Researcher: The binder covers a mostly helical face of a UrcA family protein from Pseudomonadota, along with a neighbouring loop.

The target is: MTRALLFAALLATAVLPGTARAAEEADDTKRAETIQGLVRIVGAQAGIVLYCRKLYTIDDTVSEGLSRTVRRALDAALGRPRARNAIAEEGRRVAGEIAAVGAEQWCADQRDILNTDGVRVFID

The starting minibinder is: MSKKPTTKEALDFFKMVDDELDEIESSDDPKASSEQLDELLEYLLKFLEKLGMGDEFKDVMKK

Folding the sequences together gives this model.
Amino acid sequence: MTRALLFAALLATAVLPGTARAAEEADDTKRAETIQGLVRIVGAQAGIVLYCRKLYTIDDTVSEGLSRTVRRALDAALGRPRARNAIAEEGRRVAGEIAAVGAEQWCADQRDILNTDGVRVFID
Amino acid sequence: MSKKPTTKEALDFFKMVDDELDEIESSDDPKASSEQLDELLEYLLKFLEKLGMGDEFKDVMKK
Repeated sequence: MTRALLFAALLATAVLPGTARAAEEADDTKRAETIQGLVRIVGAQAGIVLYCRKLYTIDDTVSEGLSRTVRRALDAALGRPRARNAIAEEGRRVAGEIAAVGAEQWCADQRDILNTDGVRVFID
Repeated sequence: MSKKPTTKEALDFFKMVDDELDEIESSDDPKASSEQLDELLEYLLKFLEKLGMGDEFKDVMKK
């Protein structure tokens, strides 16, 4: 009876560390993927505001609401310095993509995706 | 019926996220706050994907 308790404790200790680390890594990966998605979205929105206003009318209310809300969520998740860094890095990546594709084509593609029925980032 | 939110629904959603962030920031229970924040981040991402956001790779492939 007493010996069984000691064996259970040793087995639990040996098994638990491996299982706990696997679960912790899965949570970290999911969180990182979610954060990356939000960073990409706010970076793309910044690209739209900076490069597409010459071509299309942008809904300032929707754009501000989206940008502020996502940035605030990222600040909570990463802390402000890291959130600002991640957003700035993505903004540079998006700018490079726009330079490679061309603003006319890039903005048209964004509009085609975003300006369907329902909420609109592009008014026209 | 409509899969994409209306403008009103999107703006109401952003306000709700702000209110949840207010709760998270005011909480004195760091474990509950962390779990609430993780769920909120996921919910926010899923909502924005309904708007077509996050399709930047698909945009490249579409071209």

How do they meet?

Modeller: The binder's first helix follows target G65, L66 and T69 and brings acidic residues to R72. Its second lays leucines against target L38, I41 and A77. All structures and binding effects here are computed, not measured. Each round modifies the best design so far, the parent.

Researcher: What happens with F14T in the first helix and G54I in the tail?

Modeller: The pair is predicted to bind far worse. Threonine keeps target L66 and T69 but loses G65, while I54 settles against target I41. Removing the ring probably leaves that helix poorly covered, though either substitution could contribute.

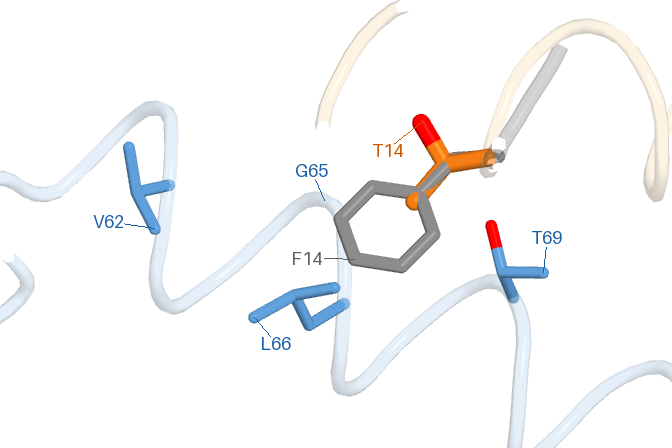
F14T near target V62, G65, L66 and T69, with the old side chain gray, the new orange and target residues blue. These views use one predicted model apiece and draw its polar contacts as dashes; the discussion ignores those that don't recur across predictions.

Researcher: And T7Q, D55K and D59T?

Modeller: Predicted binding is about the same. Q7, early in the first helix, replaces glancing contacts with a hydrogen bond to target D59 and packing against V62. K55 meets target I113 and T59 stays free, while binder K4 loses its bond to target T116.

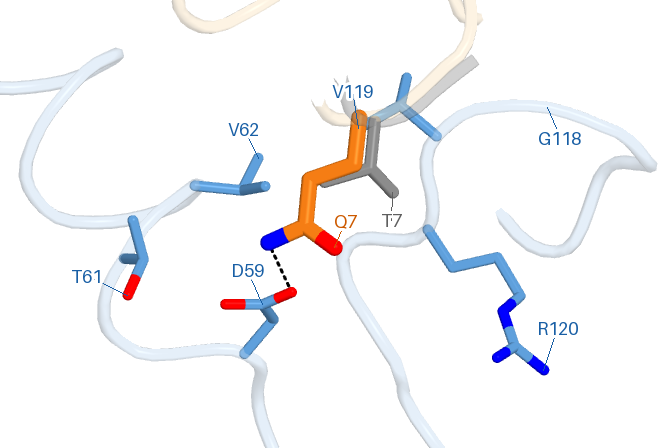
T7Q with target D59, T61, V62 and G118 through R120.

Researcher: What about P5I, T7N and D59G?

Modeller: This design is predicted to bind better and becomes the parent. N7 reaches target D59 and V62, as glutamine did, but also hydrogen-bonds to the R120 backbone. I5 gives up proline's backbone bond to target V119. Binder F57 gains target I48, Q110 and L114, perhaps because glycine loosens the tail. No single substitution can take the credit.

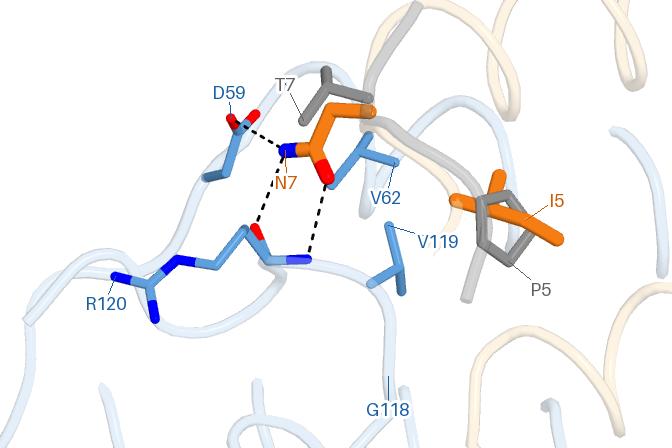
T7N and P5I with target D59, V62, V119 and R120.

Researcher: How do D38W and L51N fare?

Modeller: They are predicted to bind better, and both carry forward. On the second helix, W38 trades a salt bridge with target R31 for packing against R31, I35 and A77, plausibly burying more nonpolar surface. N51 loses leucine's packing against target V119 but keeps the backbone hydrogen bond.

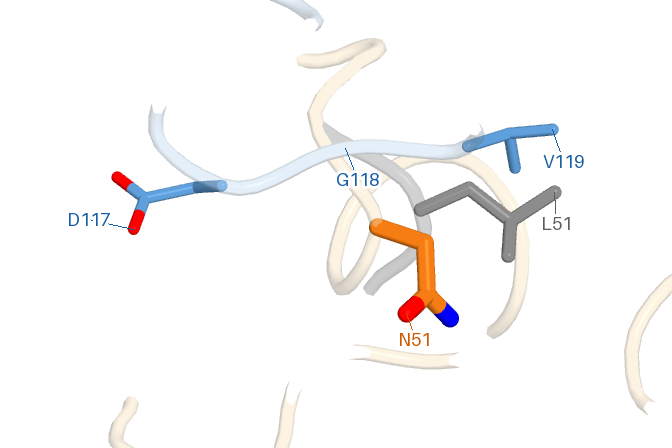
L51N beside target D117, G118 and V119.

Researcher: And L45K with G52N?

Modeller: That variant is predicted to bind worse. K45 touches target T34, G37 and L38 just as leucine does, but partly burying a charge may be costly. In the tail, N52 meets target L114 while binder M53 loses target I41.

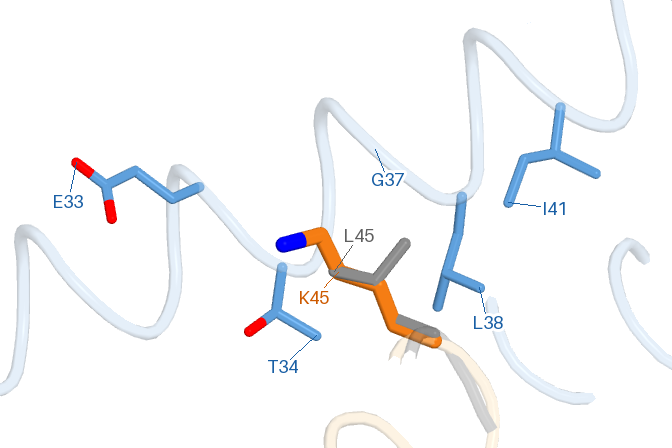
L45K among target T34, G37, L38 and I41.

Researcher: What of F47V, G52N and E56M?

Modeller: Together they are predicted to bind far worse. N52 hydrogen-bonds to target T116, M56 shifts from target I113 to A44 and L114, and binder N51 loses its bond to target V119. Neither residue at binder position 47 holds the target, so any effect there may involve the binder's own fold.

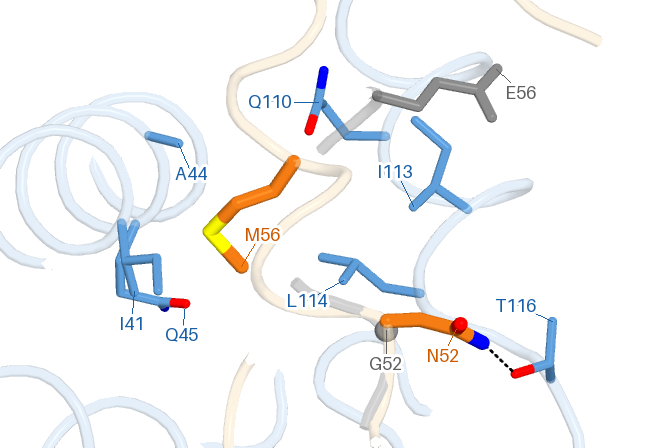
E56M and G52N near target A44, L114 and T116, with the old binder laid onto the new pose.

Researcher: And F14L, E56M and K58E?

Modeller: Binding is predicted to be worse. Binder K58 lies along target G37, R40 and I41, whereas E58 has no lasting contact, suggesting a lost tail anchor. M56 again leaves target I113, and L14 keeps the ring's partners.

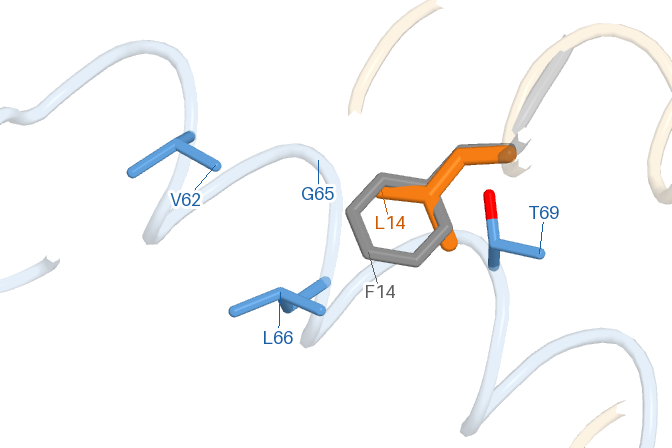
F14L facing target V62, G65, L66 and T69.

Researcher: What if F14L comes with G52N?

Modeller: This too is predicted to bind worse. L14 retains its neighbours, and N52 bonds to the backbone of target D117, but binder M53 and F57 both slip off target I41. Glycine may permit a turn that seats these residues.

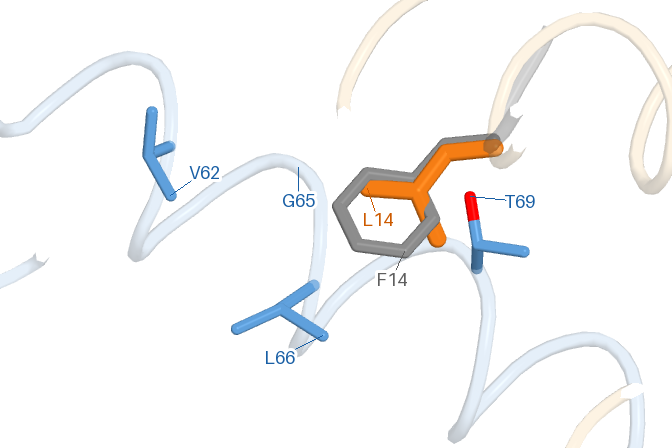
F14L against target V62, G65, L66 and T69.

Researcher: How about A10F, E56M and V60A?

Modeller: The combination is predicted to bind worse. In the first helix, F10 adds target V62 to alanine's contact with V119. In the tail, A60 lets go of target R40, M56 moves to target A44 and L114, and binder F57 loses target I48 and Q110.

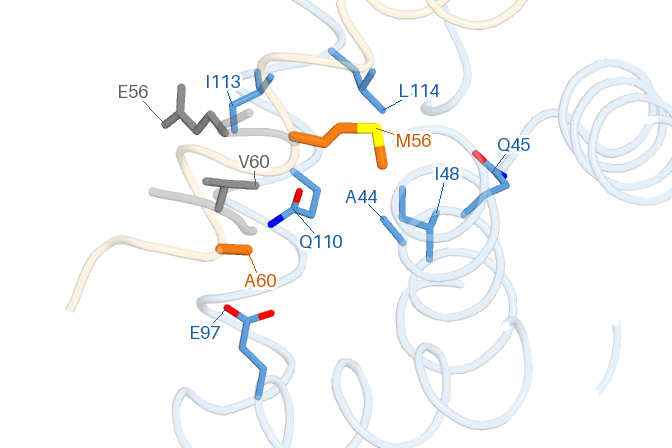
E56M and V60A near target A44, E97, Q110 and L114, with the old binder overlaid on the new pose.

Researcher: And just A10F and V60A?

Modeller: They are predicted to bind about as well as the parent, which stays. Target V62 is again gained and the position 60 contact with target R40 lost. The comparison implicates E56M in the previous round, possibly because methionine competes for binder F57's site.

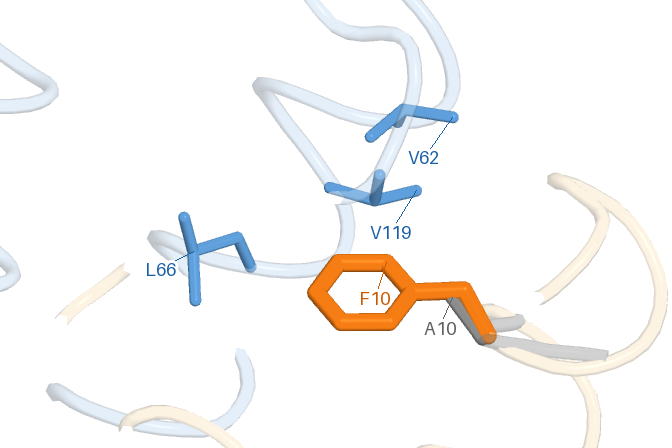
A10F beside target V62, L66 and V119.

Researcher: What do A10M and E56S do?

Modeller: They leave predicted binding essentially unchanged. M10 adds target V62, and S56 keeps glutamate's contact with target I113. Extra bulk at position 10 seems to offer little, and the charge at 56 looks dispensable.

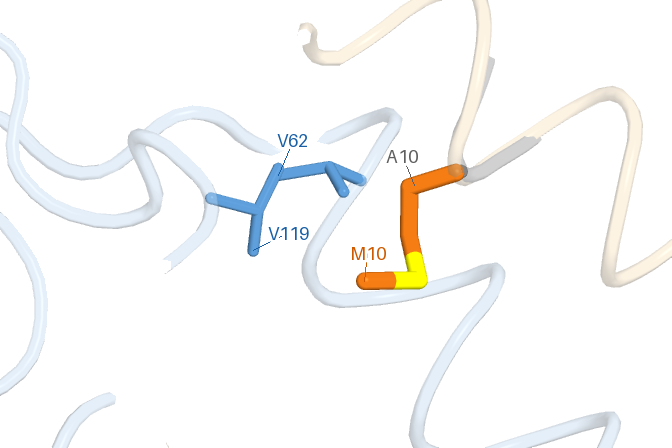
A10M beside target V62 and V119.

Researcher: And G52N, E56M and K63Q?

Modeller: This set is predicted to bind worse. N52 hydrogen-bonds to target T116 and D117, yet binder N51 loses target V119 and binder M53 loses target I41. M56 disengages, and position 63 stays free. The new bonds apparently fail to repay the disturbance to the tail.

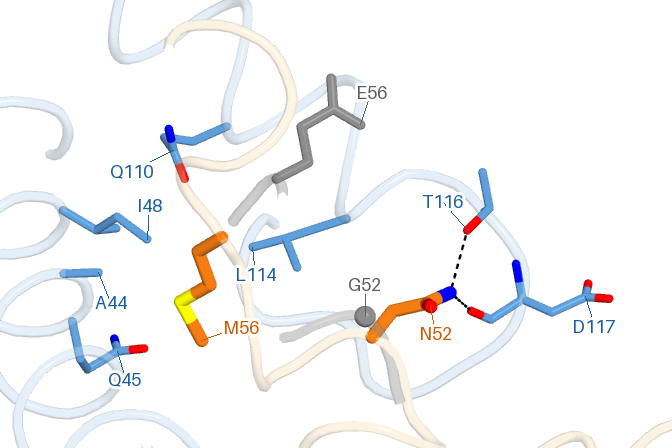
G52N and E56M near target A44, L114, T116 and D117.

Researcher: What about L37I with E56R?

Modeller: No real change in binding is predicted. I37 covers target A76 and A77 as leucine does, and R56 still rests against target I113. Both sites appear to accept substitutions that preserve their contacts, even with a charge reversed at 56.

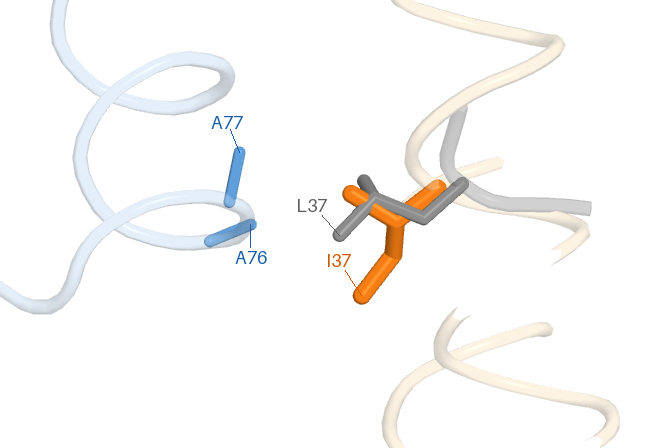
L37I against target A76 and A77.

Researcher: And L21G with L41M?

Modeller: The result is predicted to bind far worse. Glycine removes leucine's packing against target R72 and A73 and may destabilize the first helix. On the second, M41 keeps target L38 and A73 and adds L74 and A77. That makes L21G the likelier cause, though it is not isolated.

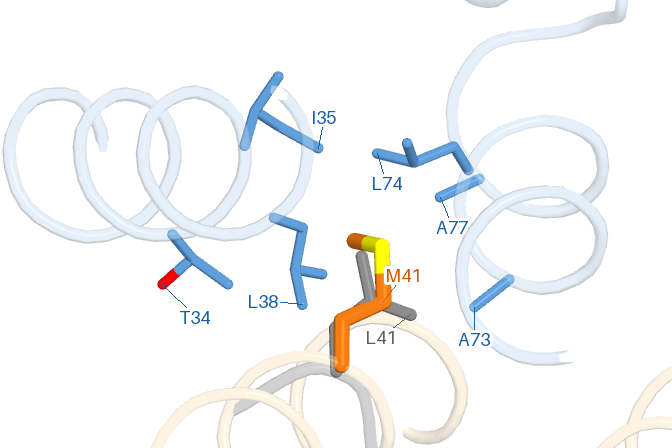
L41M among target L38, A73, L74 and A77.

Researcher: How do W38A, L41S and K63T compare?

Modeller: They are predicted to bind worse. A38 cannot reach target R31, I35 or A77, and S41 only grazes target L38 and A73. Position 63 remains off the interface, so lost hydrophobic bulk on the second helix is the probable explanation.

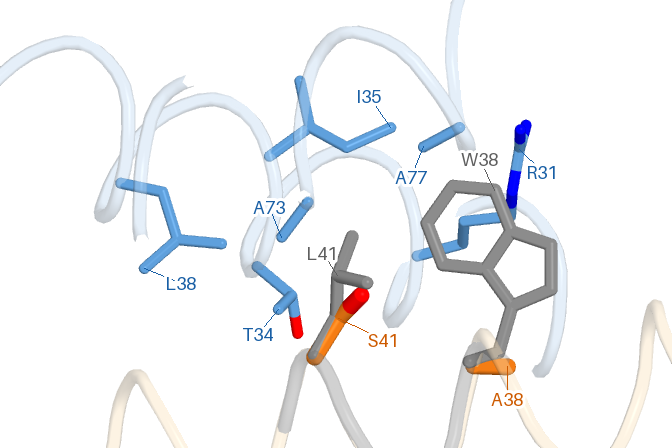
L41S and W38A with target R31, I35, L38, A73 and A77.

Researcher: And F14L with E56L?

Modeller: Worse binding is predicted. L14 keeps the same partners, while L56 spreads from target I113 onto A44, Q110 and L114. Binder F57 loses target I48 and its backbone bond to Q110, so leucine may crowd it as methionine seems to.

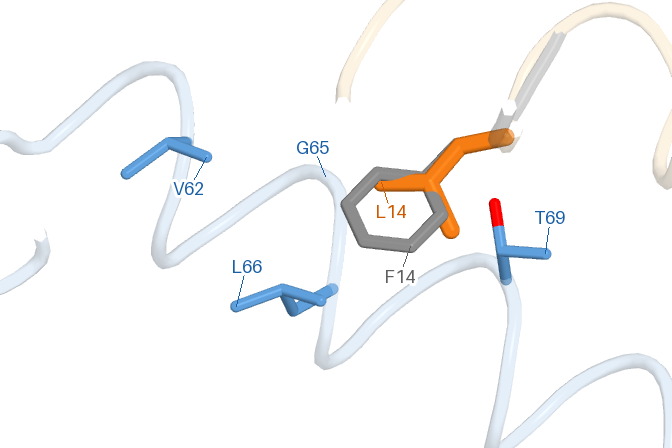
F14L alongside target V62, G65, L66 and T69.

Researcher: What comes of D22S and E42D?

Modeller: The design is predicted to bind much like the parent. S22 replaces a salt bridge to target R72 with a hydrogen bond, and the shorter D42 still pairs with target K30. Binder D18 and E25 also engage that arginine, which may cushion the change.

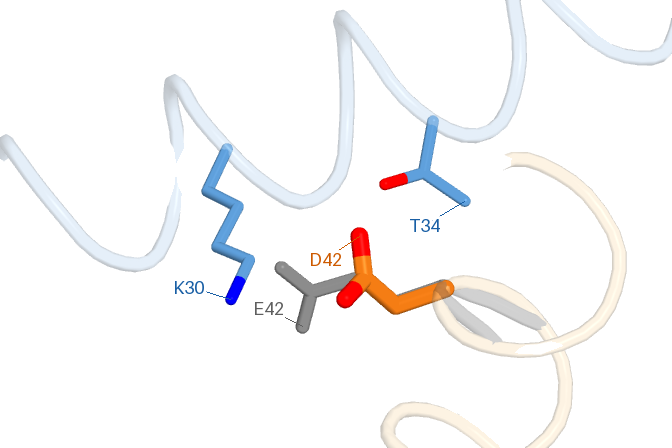
E42D near target K30 and T34.

Researcher: And N7S, F14L and G52E?

Modeller: These are predicted to bind worse. S7 keeps the bond to target D59 but loses V62 and R120, while E52 puts a negative charge beside target D117, probably repelling it. L14 again keeps the ring's partners, so any cost there is not evident from its contacts.

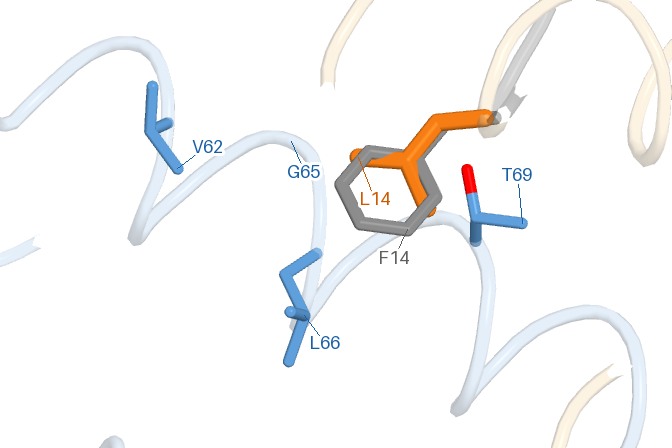
F14L next to target V62, G65, L66 and T69.

Researcher: Which design is best overall?

Modeller: The one carrying P5I, T7N, D38W, L51N and D59G, which is predicted to bind far better than the start.

Its sequence is: MSKKITNKEALDFFKMVDDELDEIESSDDPKASSEQLWELLEYLLKFLEKNGMGDEFKGVMKK

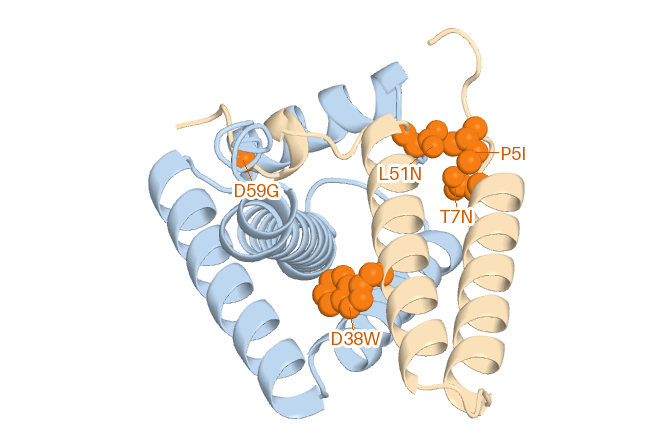
The final complex, with the target pale blue, the binder pale orange and side chains that differ from the start as orange spheres.

Researcher: What does this target want from a binder?

Modeller: The predictions favor large nonpolar side chains along both binder helices: F14 over target G65 and L66, L21 against target R72 and A73, W38 by target I35, and L41 and L45 around target L38. At the edges, they favor binder N7 reaching target D59 and R120, with acids facing target R72 and K30. In the binder's tail, they favor keeping G52 and leaving M53, F57 and K58 seated around target I41.

Designs fare worse in the predictions when they shrink the large helix residues, put a charge at binder position 45, replace G52, or place methionine or leucine at 56. Because the substitutions come in groups, these preferences are mostly inferences from combined effects.